Antibody variants against an archaeal winged helix-turn-helix transcriptional regulator

Target sequence: MKDDKFLKCIVDANRRKILKFLGEGEKCVNEISEFTGIEQSLVSHHLKMLRDCGLVKGRQDGKKTMYSLSDDEIYSIIKMIEKVAYKIIKECE

Starting antibody Fv, numbered sequentially along each chain: VH: QVQLVQSGAEVKKPGASVKVSCKAFGYNFAQSILHWVRQAPGQGLEWVGNIFPDRGSTAYAQKFQGRVTMTRDTSISTAYMELSRLRSDDTAVYYCARVQPKLPGALGSWGQGTMVTVSS VL: DIQMTQSPSSVSASVGDRVTIACQASQYINDYLNWYQQRPGKAPQLLIYKASSLLSGVPSRFSGSGSGTDFTLTINSLQPEDFATYYCQQNELAPLTFGGGTKLEIK

Computed backbone of the complex, before any changes:
């Protein structure tokens, strides 16, 4: 069931976009909101879900929480999934 | 009304550095990501990098890593891009551009551009 | 990096014509595709975001379509002010990347 929870967490396109942006390094909520265009409260919601899935970790830095990927391989996994999905779609055309 | 006003044209020799400024008006400078995009004469658009002024955090295109530094002074709502070890293929118009609010990754407001010419 | 390929590189057209510009991404970018207009000597201006949404103030003769990897910009009933260079740009992944541009010239 751990793999089901993990997979369900990355189905959402907004959560995948957040994970890819965190591949560039540690970010706070308002940075994520500005880059992704997702409203701050919705970003916070997605980050809570990603944290519950174990994909993202938070570090308290004063009044701000800085978010990062739990494992650098997460970025590589997301990129590979999208790359392979693109290849499959292109071959079915 | 959002406005981005850039510093004037620069002429440099190879090996020198240039620092282009971009002063922002009409929005919360600290809370909006600012991008730098360049355009060589007769060529297309090329992303150089960006800065989030609140934290000063940056990301640079790989080809500029090690040669570009993006900074800001939030007290005067001004961003800077410094490009070092200039070479002739750095000749371009350099634009600063602000992300359109609520429109992810869309560059809605652009500075007028700064021509940087690198010639021996 | 995601490569963006525009075609054609240039097109000659007359006022009143319908023009279609194509943009292809090297990988799936969903609808994270923007279109810009650049008039000679001017900075680019955003026309269309999220593949098909017109920015406020953009004339309705402009339309965008597509998703995934294949996108088009269409200009119906071309006007004199539409002679410019057009760029597509993806924002699915950093670095932001642009198409090579399509120069629209008066015939």
């Amino acid at each position: 069931m751990k793999d089901d929870k993990f997979l369900k967490c990355i189905v959402d396109a907004n959560r995948r976009k957040i994970l890819k942006f965190l591949g560039e390094g540690e970010k706070c909520v308002n940075e994520i909101s500005e880059f992704t265009g997702i409203e701050q409260s919705l970003v916070s919601h997605h980050l809570k879900m990603l944290r519950d899935c174990g994909l993202v970790k938070g570090r308290q830095d004063g009044k701000k929480t800085m978010y990062s990927l739990s494992d650098d391989e997460i970025y590589s996994i997301i990129k590979m999934i999208e790359k392979v999905a693109y290849k499959i779609i292109k071959e079915c055309e | 009304q959002v406005q981005l006003v850039q510093s004037g044209a620069e002429v440099k020799k190879p090996g020198a550095s240039v620092k282009v400024s971009c002063k922002a008006f009409g929005y919360n400078f600290a809370q909006s990501i600012l991008h730098w995009v360049r355009q060589a004469p007769g060529q297309g658009l090329e992303w150089v990098g960006n800065i989030f002024p609140d934290r000063g955090s940056t990301a640079y295109a790989q080809k500029f890593q090690g040669r570009v530094t993006m900074t800001r002074d939030t007290s005067i709502s001004t961003a800077y891009m410094e490009l070092s070890r200039l070479r002739s293929d750095d000749t371009a118009v350099y634009y600063c551009a602000r992300v359109q609010p609520k429109l992810p990754g869309a560059l809605g407001s652009w500075g007028q551009g700064t021509m940087v010419t690198v010639s021996s | 990096d995601i490569q963006m390929t525009q075609s054609p590189s240039s097109v000659s057209a007359s006022v009143g014509d319908r023009v279609t510009i194509a943009c292809q991404a090297s990988q799936y970018i969903n609808d994270y595709l923007n279109w810009y207009q650049q008039r000679p000597g001017k900075a680019p201006q955003l026309l269309i975001y999220k593949a098909s949404s017109l920015l406020s103030g953009v004339p309705s003769r402009f339309s965008g379509s597509g998703s995934g990897t294949d996108f088009t910009l269409t200009i119906n009933s071309l006007q004199p002010e539409d002679f410019a260079t057009y760029y597509c740009q993806q924002n699915e992944l950093a670095p932001l990347t642009f198409g090579g541009g399509t120069k629209l010239e008066i015939k």

Every structure and binding outcome here is a prediction from a modelled interface, not a measurement.

Q: I need a binder at least as good as the starting design, the first incumbent. Does light-chain N91S with E92R clear that bar?

A: No, it is predicted to fall short. In the incumbent's CDR-L3, N91 makes a backbone hydrogen bond to target K17, and E92 forms a salt bridge with target K20. The variant cannot be placed reliably. Arginine may repel those lysines, but neither replacement is tested alone.

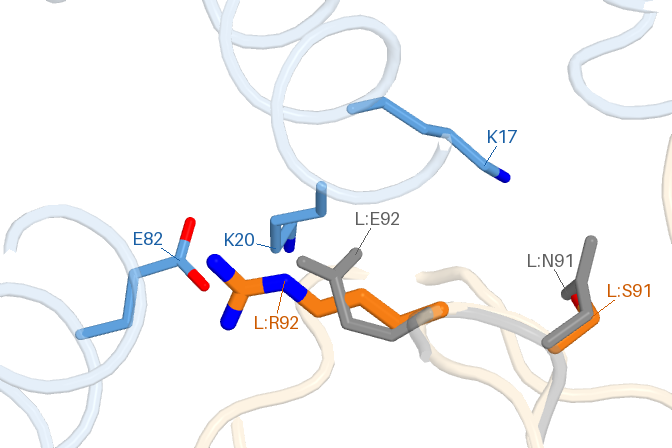
Light-chain N91S and E92R, overlaid on the incumbent's pose near target K17, K20 and E82, with old side chains gray, new ones orange and target residues blue. These views use one predicted model apiece and draw its polar contacts as dashes; only those that persist from model to model count as bonds in the text.

Q: Does heavy-chain S57T with light-chain E92L weaken or strengthen binding?

A: It weakens predicted binding. Heavy-chain S57, in CDR-H2, hydrogen-bonds to target E31, but the variant's contacts are too uncertain to read. Threonine keeps a hydroxyl, whereas leucine cannot form the salt bridge to target K20, a plausible cost.

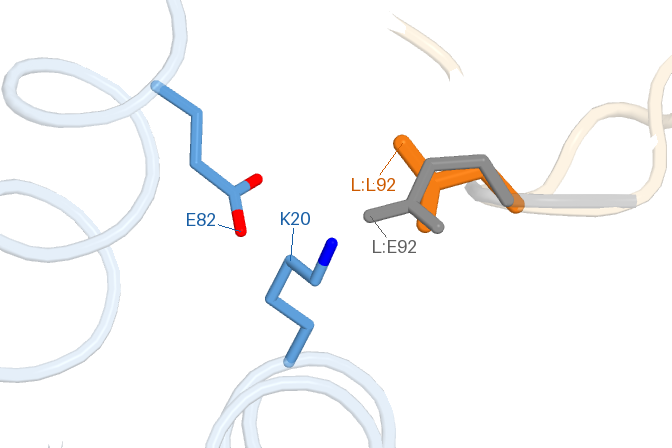
Light-chain E92L, overlaid on the incumbent's pose near target K20 and E82.

Q: Does heavy-chain I33A with P104L strengthen or weaken the complex?

A: Neither, in the model, so the incumbent stays. In CDR-H1, I33 rests against target E34 and F35, while alanine only grazes E34. In CDR-H3, leucine keeps proline's contact with target G37 but loses T36. Contacts with target N30 and Y86 also go, leaving the steady result unexplained.

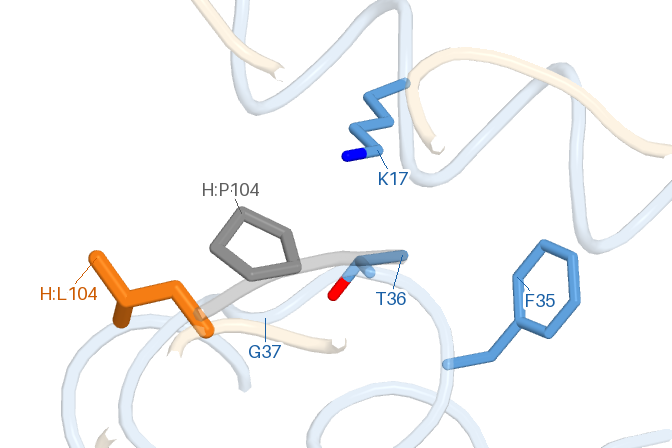
Heavy-chain P104L beside target F35, T36 and G37.

Q: Should heavy-chain R55Y with light-chain A94L go into the affinity-maturation round?

A: Yes; the pair is predicted to boost binding and is carried forward. In CDR-H2, tyrosine trades arginine's salt bridge with target E31 for hydrogen bonds to E31 and the C28 backbone, while still lying against M66. In CDR-L3, alanine hardly reaches target E24, but leucine packs against both E24 and F35. Better filling of that partly nonpolar patch may contribute.

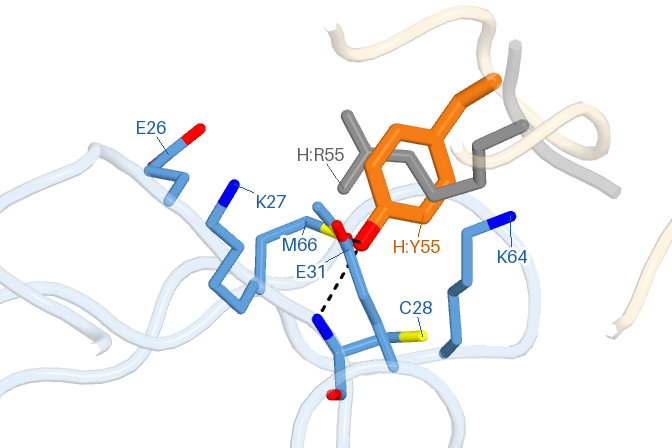
Heavy-chain R55Y among target C28, E31 and M66.

Q: True or false: with heavy-chain Y55S and P104G, the antibody no longer binds as well as the incumbent.

A: False; it is predicted to bind better and becomes the incumbent. Serine gives up tyrosine's hydrogen bonds and packing, and glycine only skims target F35 to G37. Heavy-chain S32 also loses its bond to target E34. However, light-chain Y32 gains a hydrogen bond to the target T36 backbone, and light-chain L94 reaches target F21. The smaller residues may let the light chain settle closer.

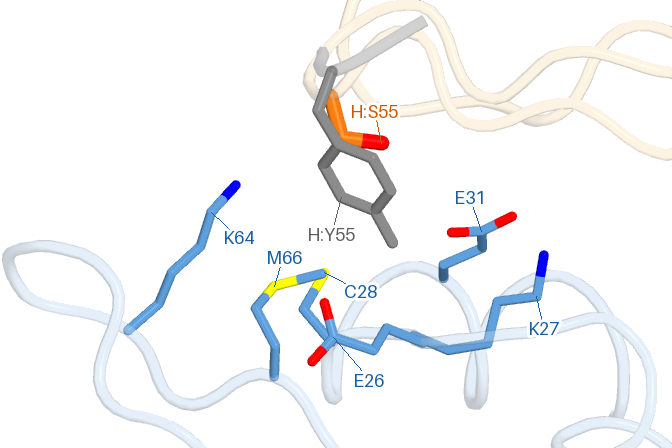
Heavy-chain Y55S among target C28, E31 and M66.

Q: I need a binder at least as good as the incumbent. Does light-chain L93E clear that bar?

A: Yes, it surpasses it in the prediction and is kept. Leucine at this CDR-L3 position simply leans on target K20. Glutamate packs against K20 and K79 and forms salt bridges with both. These apparently outweigh its closeness to acidic target E82 and the loss of a salt bridge between light-chain E92 and target K17.

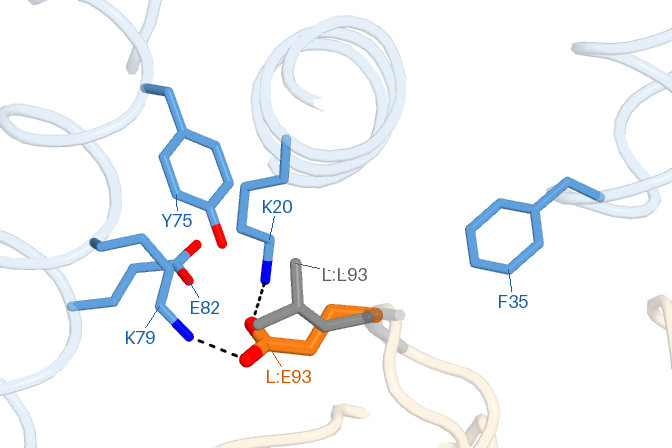
Light-chain L93E near target K20, K79 and E82.

Q: Does heavy-chain S57G with light-chain L94F weaken or strengthen binding?

A: It weakens modelled binding. Glycine lacks the hydroxyl that lets serine hydrogen-bond to target K27. Phenylalanine touches target F21, E24 and F35 just as leucine does, while heavy-chain P101 loses contact with target E34. Either the missing bond or the added bulk could be responsible.

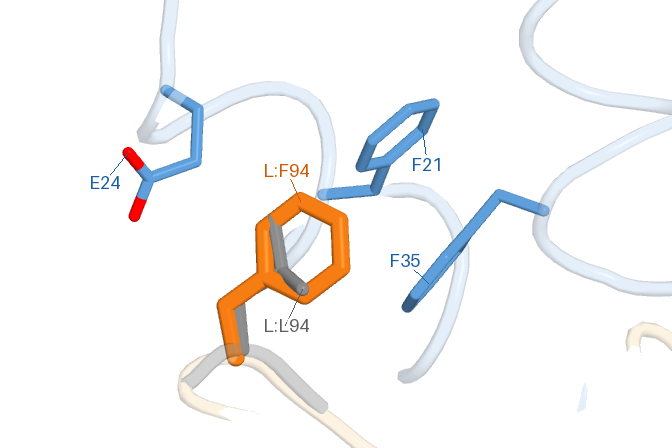
Light-chain L94F beside target F21, E24 and F35.

Q: Does heavy-chain G104E strengthen or weaken the complex?

A: It weakens the predicted complex greatly. Like glycine, glutamate makes little contact with target T36 and G37. Elsewhere, heavy-chain S55 gains a hydrogen bond, but those from light-chain Y32 to target T36 and from heavy-chain S57 to target K27 disappear. An unpaired negative charge near this acidic stretch of the target may shift the whole fit.

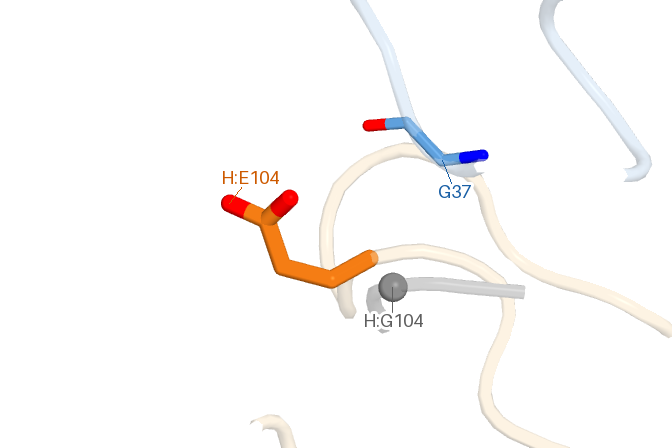
Heavy-chain G104E beside target G37.

Q: Should heavy-chain F52I with light-chain Y28R go into the affinity-maturation round?

A: No; the pair is expected to undermine binding. The ring of F52, in CDR-H2, covers target C28, N30 and E31, whereas isoleucine meets K27 and E31. In CDR-L1, arginine gives up tyrosine's packing against target Y86 and I89 and brings a positive charge near target R16. Both changes could hurt.

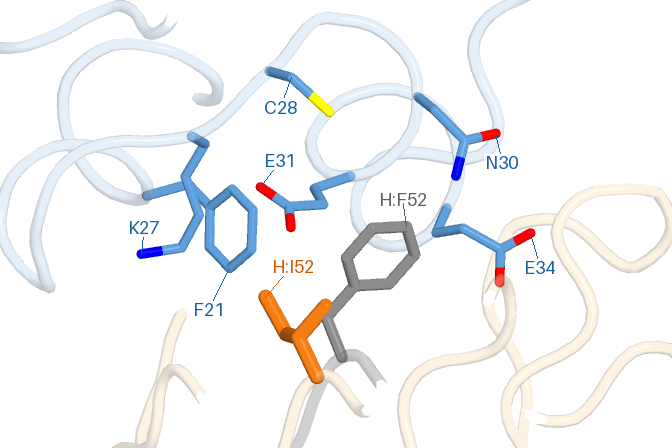
Heavy-chain F52I among target K27, C28, N30 and E31.

Q: True or false: with heavy-chain P101K and G104N, the antibody no longer binds as well as the incumbent.

A: False; predicted binding improves, and both CDR-H3 replacements are kept. Proline touches only target E34, while the long lysine lies along S33, E34 and G37 and hydrogen-bonds to S33. Asparagine, like glycine, only brushes the target. The contacts point toward lysine, though its effect is not isolated.

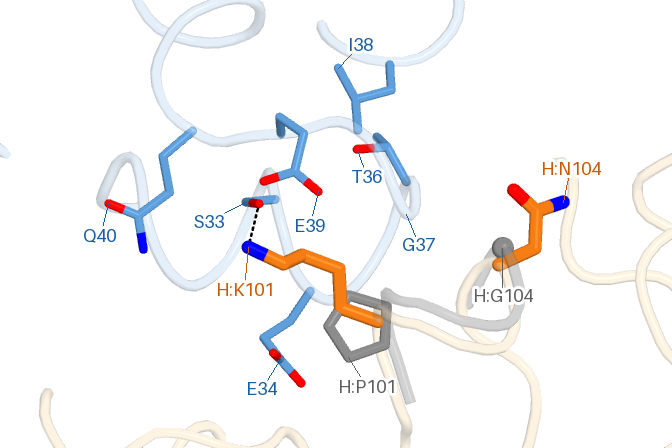
Heavy-chain P101K and G104N near target S33, E34, T36 and G37.

Q: I need a binder at least as good as the incumbent. Does light-chain Y28W clear that bar?

A: Yes, it roughly matches it in the model, but the incumbent stays. Tyrosine now scarcely meets target Y86, while the larger tryptophan rests on Y86 and I89. Extra packing here seems to add little.

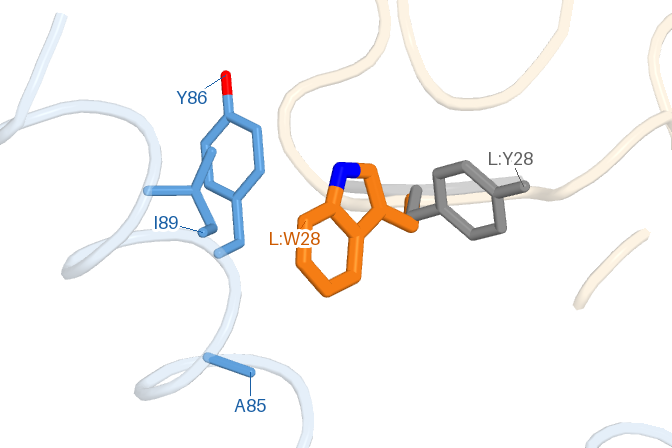
Light-chain Y28W beside target A85, Y86 and I89.

Q: Does light-chain L94W weaken or strengthen binding?

A: It weakens predicted binding sharply. Leucine fits against target F21, E24 and F35, but with tryptophan no dependable arrangement of the complex emerges. The double ring is probably too large for the space.

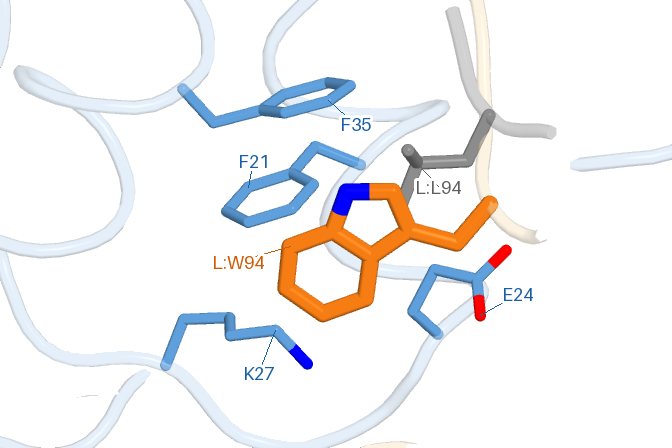
Light-chain L94W with target F21, E24, K27 and F35.

Q: Does heavy-chain F52H with T58S strengthen or weaken the complex?

A: It weakens the modelled complex. Histidine keeps phenylalanine's contact with target E31 but exchanges C28 and N30 for F21 and K27. Serine loses threonine's faint contact with target E24 and K27, and neighbouring heavy-chain S57 loses its hydrogen bonds to target E26 and K27. This suggests that CDR-H2 sits less well.

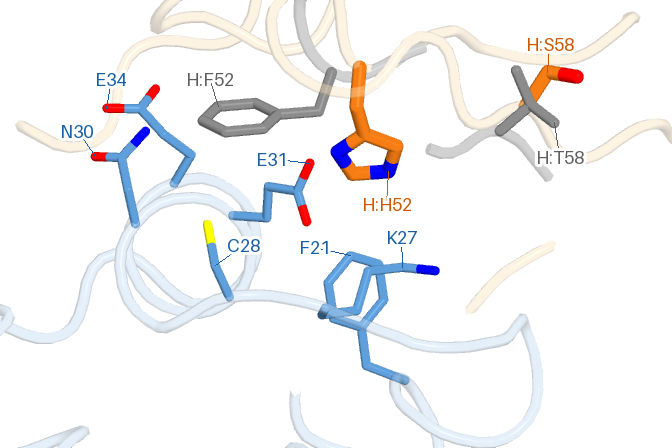
Heavy-chain F52H and T58S near target F21, K27, C28, N30 and E31.

Q: Should light-chain E92Y go into the affinity-maturation round?

A: No; it severely undermines predicted binding. Glutamate makes a salt bridge with target K20 and a backbone hydrogen bond to K17. Tyrosine loses both, instead lying against K20 and hydrogen-bonding to target E82. The charge pair seems worth more than relief from repulsion by E82, consistent with the arginine and leucine variants here.

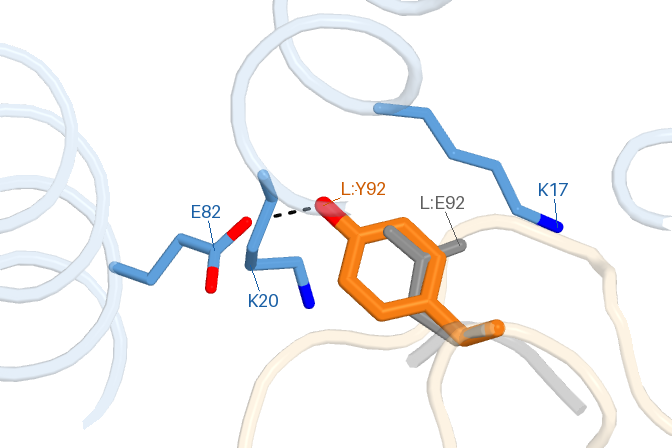
Light-chain E92Y near target K17, K20 and E82.

Q: True or false: with heavy-chain S57Y and light-chain L94V, the antibody no longer binds as well as the incumbent.

A: True, it is predicted to bind far less well. Serine hydrogen-bonds to target K27, E31 and the E26 backbone, while tyrosine bonds only to E26 and rests on E26 and M66. The shorter valine keeps target F35 but no longer reaches F21 or E24. The two costs cannot be separated.

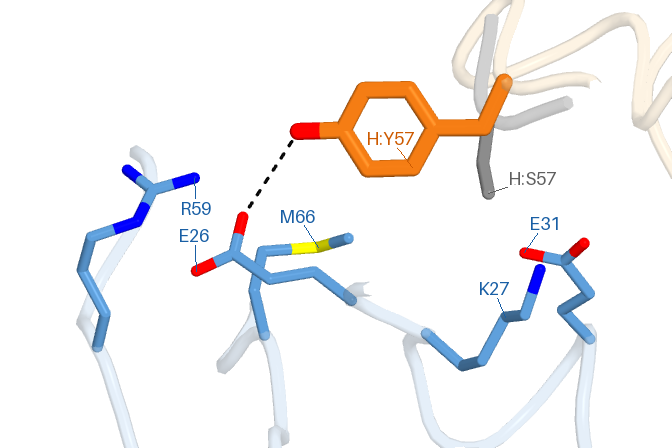
Heavy-chain S57Y among target E26, K27, E31 and M66.

Q: I need a binder at least as good as the incumbent. Does light-chain L94F alone clear that bar?

A: No, its computed binding falls short. Phenylalanine again keeps target F21, E24 and F35, but heavy-chain F52 loses target C28 and heavy-chain S57 loses its bond to the target E26 backbone. The bulkier ring may displace CDR-H2, and may also have contributed to the earlier decline alongside heavy-chain S57G.

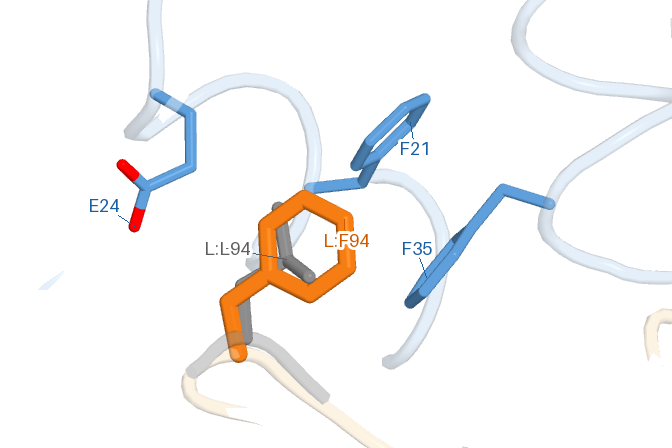
Light-chain L94F with target F21, E24 and F35.

The best design overall carries heavy-chain R55S, P101K and P104N with light-chain L93E and A94L, and is predicted to bind far better than the start, with a confidently modelled interface.

Final sequence: VH: QVQLVQSGAEVKKPGASVKVSCKAFGYNFAQSILHWVRQAPGQGLEWVGNIFPDSGSTAYAQKFQGRVTMTRDTSISTAYMELSRLRSDDTAVYYCARVQKKLNGALGSWGQGTMVTVSS VL: DIQMTQSPSSVSASVGDRVTIACQASQYINDYLNWYQQRPGKAPQLLIYKASSLLSGVPSRFSGSGSGTDFTLTINSLQPEDFATYYCQQNEELPLTFGGGTKLEIK

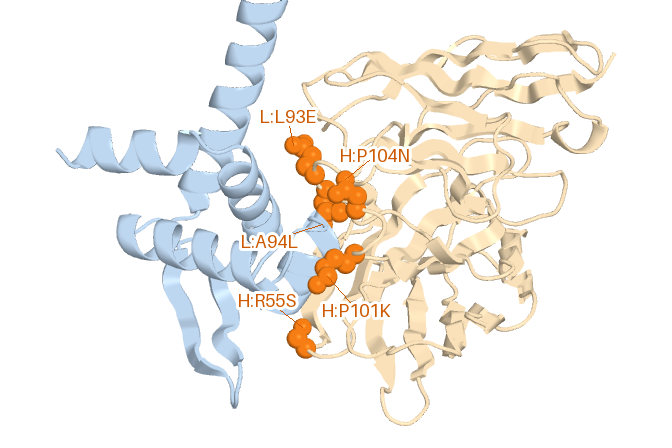
The final complex, with the target pale blue, the antibody pale orange and side chains that differ from the start as orange spheres.

The predictions favor glutamates at light-chain 92 and 93, facing the target's helical lysines K17, K20 and K79. At light-chain 94 they favor leucine, a medium-sized nonpolar side chain that spans target F21, E24 and F35. Light-chain Y32 supports these by holding the target T36 backbone.

On the heavy chain, they favor phenylalanine at 52 against target C28, N30 and E31, and a small hydrogen-bonding serine at 57. Serine at 55, lysine at 101 along target S33 and E34, and an uncharged residue at 104 complete the set, although most heavy-chain evidence comes from paired replacements. The predictions argue most clearly against removing the acid at light-chain 92, placing an aromatic ring at light-chain 94, or putting glutamate at heavy-chain 104.